Sizing up side chains in a minibinder for a bacterial protein

The starting design is an 82-residue minibinder that lays two helices against its target, a putative signal transducing protein from bacteria. Every structure and change in binding here is predicted, not measured.

Target sequence: MEKNWIKIFETGDFFRAEMIRQALAEHEIDAVIINKQDSIVHMGPVELFTHENEAAAAQQVIEEMTEEI

Starting design: SERERLIAKIAQYQRRIAHAIRKIKQRIATIRRLQRLARNNGRRAAYYNRRVRRNLAYLRIGRRILAELRAVLARLQRELAQ

The predicted pose of the binder on its target:
Amino acid sequence: MEKNWIKIFETGDFFRAEMIRQALAEHEIDAVIINKQDSIVHMGPVELFTHENEAAAAQQVIEEMTEEI
Amino acid sequence: SERERLIAKIAQYQRRIAHAIRKIKQRIATIRRLQRLARNNGRRAAYYNRRVRRNLAYLRIGRRILAELRAVLARLQRELAQ
């Protein structure tokens, strides 16, 4: 079991967070979402965590997905 | 109440679905723009076509998420009807 999970991404957009998690899964990078948007009325942050030894690879995937034209 | 929680969950998923549809449409537009750039810029065509392929993979993921959201909404609506 890996010992350290670190936050690599935070967004108010649930769809973007889930897109990233599924893209990471296709790259065999495990990621965990902590979703504070499940409060009744207010949008909170959706946070994404990976193991520290996969964080650099995960951030490259995220940059690729968010790259503008 | 239990019914009120279910109604709120249904509304939440309806908003998530509408948002997902908007993001999918935006990604389709991005893909079309990248394809035009590839056709119009031979020196950079390989770069733009690689981005098209990546964006097509992301579009596939987005459509999967939309299908999952719709499945959850349908289940919640059936539960409310019971």

The binder's first helix covers the target's Phe14 and Phe15. Its second rests on target Met19 and Met65, with arginines reaching to target Glu26 and Glu64. Each mutant is compared with its parent, the best design so far.

Binder Gln12, on the first helix, only grazes target Gln37 and Asp38. Is a mutant with asparagine in its place worse at binding? Yes, it is predicted to be far worse, with no reliable bound arrangement. Such faint contacts do not explain the loss.

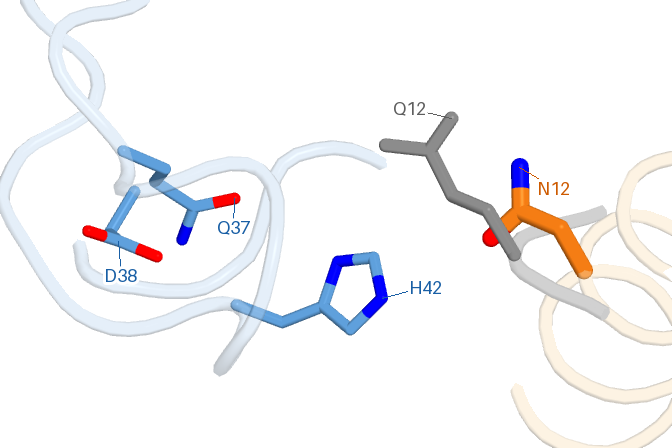
Asparagine (orange) in place of Gln12 (gray), with target Gln37, Asp38 and His42 (blue). Dashes in these pictures mark polar contacts in a single prediction; the text follows the consensus of the predictions, so the two can differ.

Binder His19 hydrogen-bonds to target Asp13, while Tyr58, on the second helix, hydrogen-bonds to target Glu64 and lies against Met65. What do asparagine in place of His19 and isoleucine in place of Tyr58 do to binding? Predicted binding falls sharply. No convincing complex emerges, and this mutant alone cannot apportion the blame.

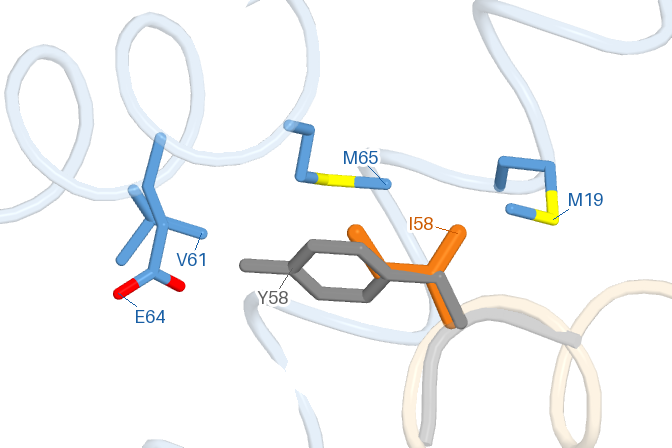
Isoleucine in place of Tyr58, overlaid on the parent's pose near target Glu64 and Met65.

Binder Arg54, on the second helix, forms a salt bridge with target Glu64. Does methionine in its place improve recognition? No, computed recognition worsens. Methionine still touches Glu64 but is uncharged, so the missing salt bridge is the likely cost.

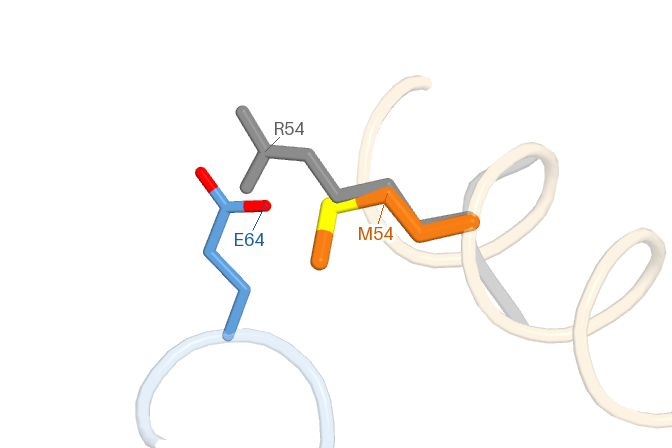
Methionine in place of Arg54, beside target Glu64.

As Arg54 pairs with target Glu64, so binder Arg60 pairs with target Glu26. Does glutamate in place of both arginines make a better or a worse binder? A far worse one is predicted, with no settled placement. Turning two attractions into repulsions probably explains it.

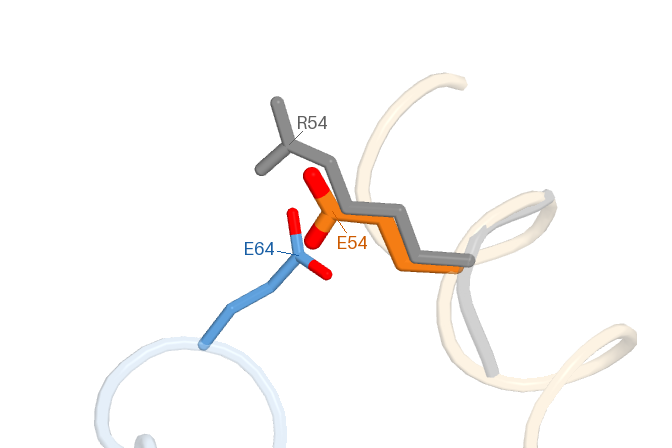
Glutamate in place of Arg54, overlaid on the parent's pose near target Glu64.

With aspartate in place of Tyr58, whose ring lies on target Glu64 and Met65, how does the binder compare with its parent? It is modelled to bind far worse, and its position becomes uncertain. Aspartate presumably gives up the ring's packing while bringing negative charge to an acidic patch.

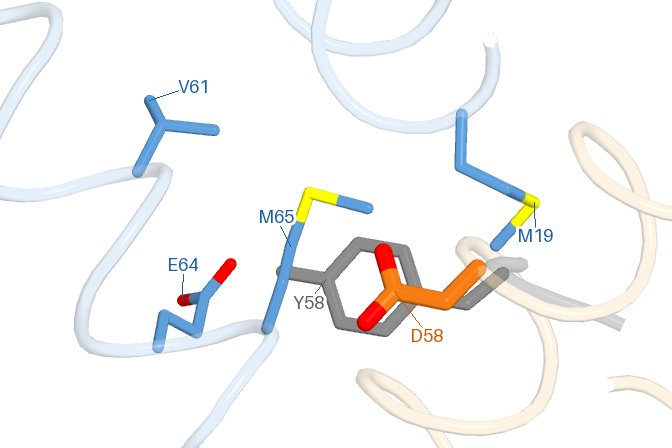
Aspartate in place of Tyr58, overlaid on the parent's pose near target Glu64 and Met65.

The binder's Glu68 hydrogen-bonds to target Gln22 and sits near the like charge of target Glu18. Would proline in its place destabilise the complex? Yes, severe destabilisation is expected, and no dependable structure results. Proline lacks a backbone amide hydrogen and probably disrupts the second helix.

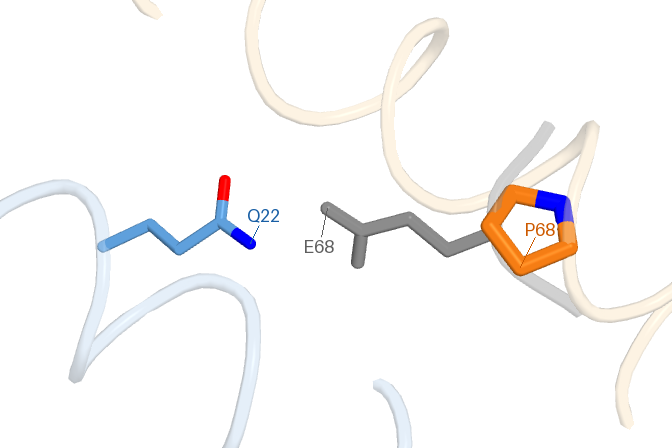
Proline in place of binder Glu68, near target Gln22.

Binder Ile61 nestles among Met19, Gln22, Ala23 and Glu26 on a target helix, while binder His19 holds target Asp13. Is binding worse with lysine in place of Ile61 and asparagine in place of His19? Yes, far worse in the prediction, which finds no clear fit. Either replacement could be responsible.

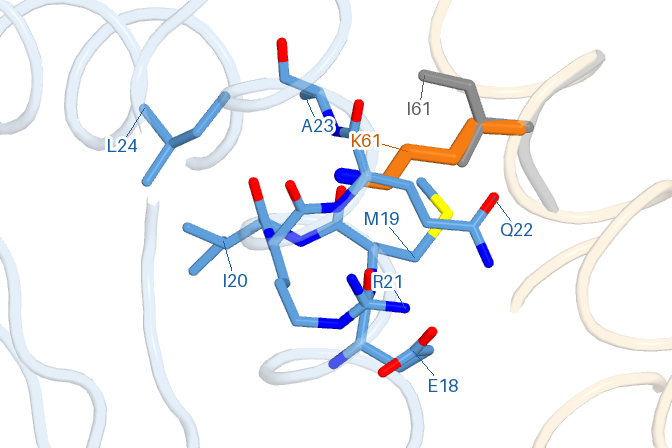
Lysine in place of Ile61, overlaid on the parent's pose near target Met19, Gln22 and Ala23.

One turn along the second helix, binder Ile65 touches target Phe15, Glu18, Met19 and Gln22. What does valine in its place do to binding? Predicted binding increases, and this mutant becomes the parent. Valine keeps all but the Gln22 contact. Elsewhere, binder Arg27, Arg51 and Asn55 gain polar contacts with the target's Glu68, while binder Thr30, Arg33 and Leu34 leave target Ile69. The smaller side chain may let the helices settle differently.

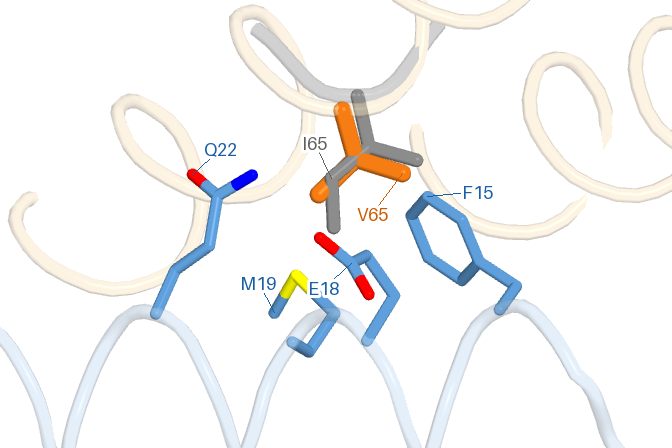
Valine in place of Ile65, among target Phe15, Glu18, Met19 and Gln22.

In this parent, His19 hydrogen-bonds to target Asp13 and also touches Phe15. Does asparagine in its place, on its own, improve recognition? No, modelled recognition worsens greatly, leaving no trustworthy complex. Asparagine can form hydrogen bonds, but may lack the reach and packing surface of histidine's ring.

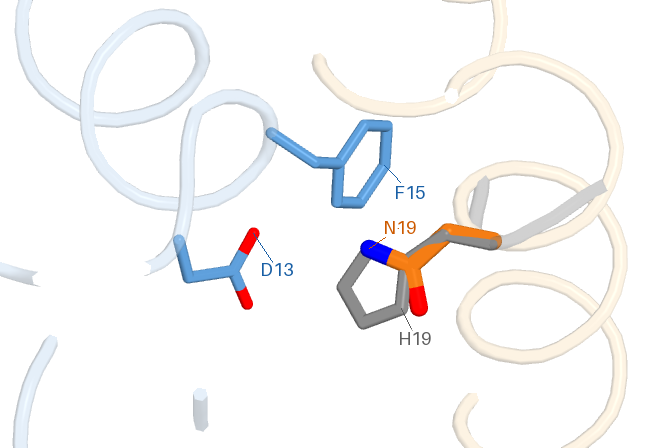
Asparagine in place of His19, overlaid on the parent's pose near target Asp13 and Phe15.

Binder Ile61 now contacts target Met19, Ala23 and Glu26. Does lysine alone in its place make a better or a worse binder? The computed binder is far worse and cannot be placed reliably. Despite the nearby glutamate, this largely nonpolar spot seems a poor home for a charge.

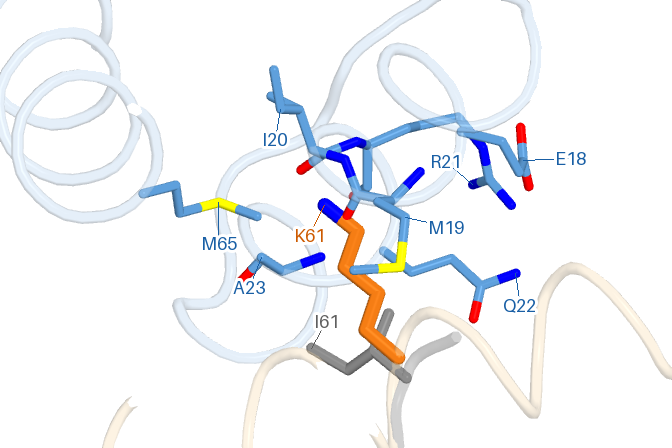
Lysine in place of Ile61, overlaid on the parent's pose near target Met19, Ala23 and Met65.

On the first helix, Arg16 leans on target Phe14 and forms a salt bridge with Asp38, while His19 meets target Asp13 and Phe15. How does the binder compare with lysine in place of Arg16 and tyrosine in place of His19? It is predicted to bind worse than its parent. Lysine loses the salt bridge and scarcely reaches Phe14, and tyrosine touches Asp13 without a hydrogen bond. The recently gained contacts with target Glu68 also give way to others with Met65 and Ile69. Any of these shifts may contribute.

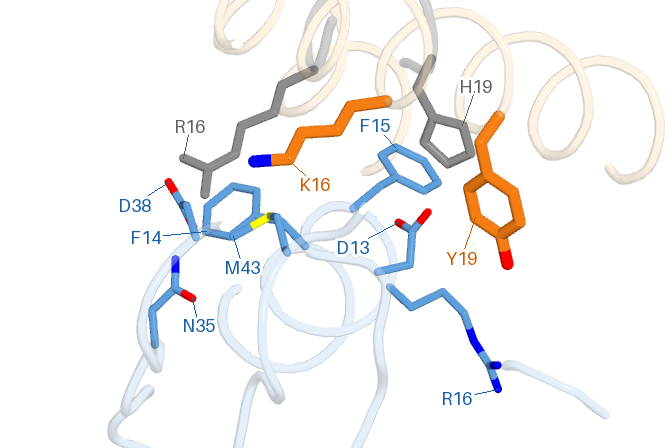
Lysine in place of Arg16 and tyrosine in place of His19, near target Asp13, Phe14, Phe15 and Asp38.

The parent's Tyr58 rests against target Met65 and Glu68. Would isoleucine alone in its place destabilise the complex? Yes, a large loss of stability is predicted, with no well-defined docking. Being hydrophobic is apparently not enough here, and the long, flat side chain probably matters.

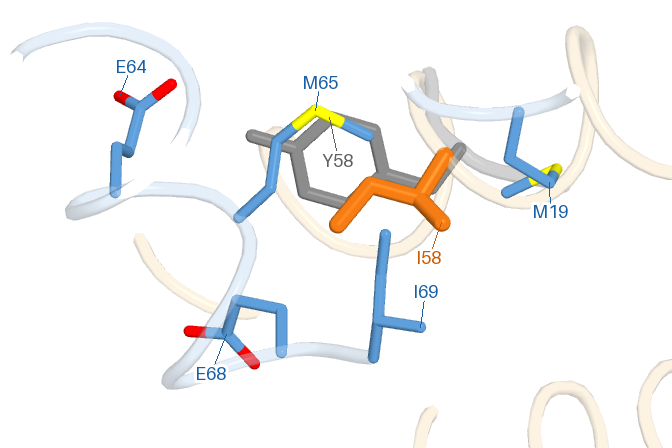
Isoleucine in place of Tyr58, overlaid on the parent's pose near target Met65 and Glu68.

Binder Leu69, on the second helix, touches target Phe14. Is a mutant with glutamate in its place worse at binding? Yes, it is computed to be far worse and finds no secure position. A carboxylate is likely a poor partner for that nonpolar ring.

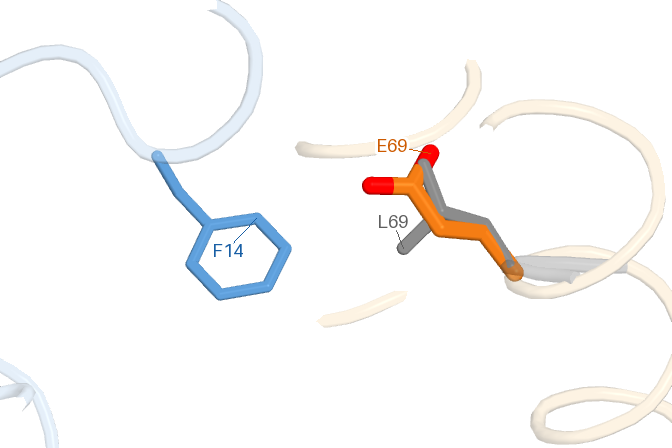
Glutamate in place of Leu69, overlaid on the parent's pose near target Phe14.

Binder Ala20 sits against target Phe15, a turn from Arg16 and its target partners Phe14 and Asp38. What does isoleucine in place of both Arg16 and Ala20 do to binding? Modelled binding drops steeply, with no credible complex. A lost salt bridge and crowding at Phe15 are both plausible causes.

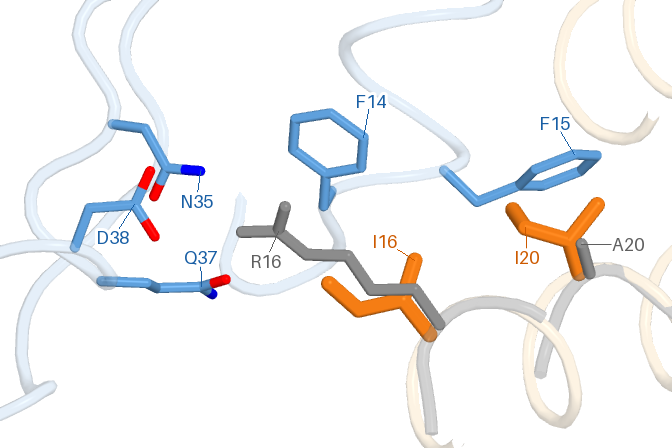
Isoleucines in place of Arg16 and Ala20, overlaid on the parent's pose near target Phe14, Phe15 and Asp38.

Binder Arg64, on the second helix, hydrogen-bonds to target Gln22 and forms a salt bridge with Glu26. Does threonine in its place improve recognition? No, predicted recognition is far worse. Threonine only brushes Gln22 and seems too short for either bond. Binder Tyr58 also loses touch with target Glu68.

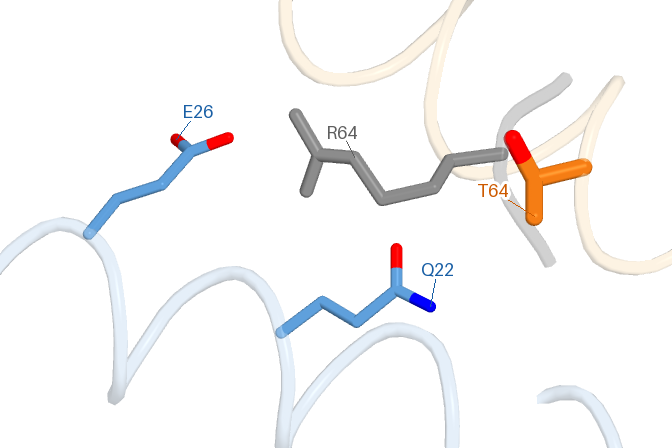
Threonine in place of Arg64, near target Gln22 and Glu26.

Binder Arg16 and Leu69 both touch target Phe14, and the arginine also pairs with target Asp38. Do tyrosine in place of Arg16 and phenylalanine in place of Leu69 make a better or a worse binder? A far better one is predicted, and both replacements are kept. Tyrosine stays on Phe14 and trades the salt bridge for hydrogen bonds to target Asn35 and Gln37. Phenylalanine spans target Phe14, Phe15 and Glu18, while binder Ala8 and Gln12 now meet target Ser39. The rings probably cover the aromatic patch more fully, though neither can be credited alone.

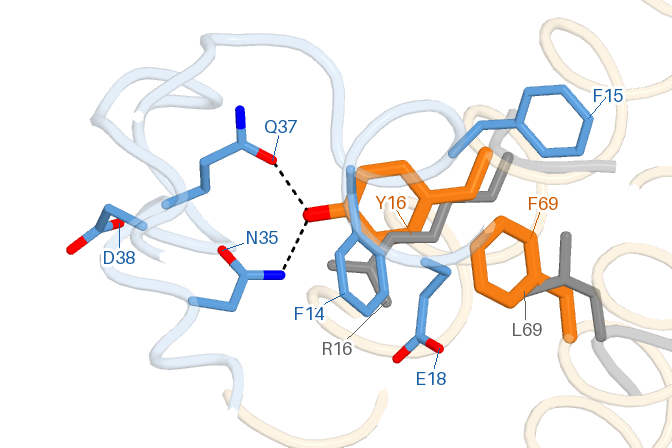
Tyrosine in place of Arg16 and phenylalanine in place of Leu69, near target Phe14, Phe15, Glu18, Asn35 and Gln37.

The best design overall carries Tyr16, Val65 and Phe69. It is predicted to bind far better than the starting design, through a confidently modelled interface.

Final design: SERERLIAKIAQYQRYIAHAIRKIKQRIATIRRLQRLARNNGRRAAYYNRRVRRNLAYLRIGRRVLAEFRAVLARLQRELAQ

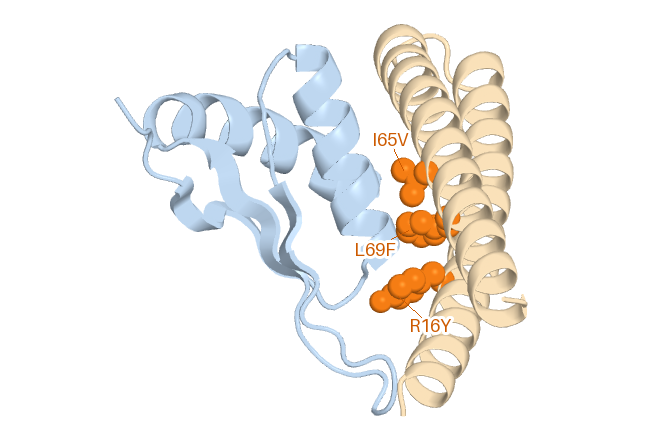
The final complex, with the target pale blue, the binder pale orange and the changed side chains as orange spheres.

So what does this target want? The predictions favor nonpolar cover for its Phe14, Phe15, Met19 and Met65: on the binder, the aromatic pair Tyr16 and Phe69, tyrosine at 58, isoleucine at 61 and compact valine at 65. Around that core, they favor histidine at 19 for target Asp13, and long, positive arginines at 54 and 64 for target Glu64 and Glu26.

They disfavor charges at the binder's packing positions 58, 61 and 69, glutamates at 54 and 60 together, and proline at 68 within the helix. The shorter side chains tried at 12, 19, 58 and 64 are also predicted to cost a great deal of binding.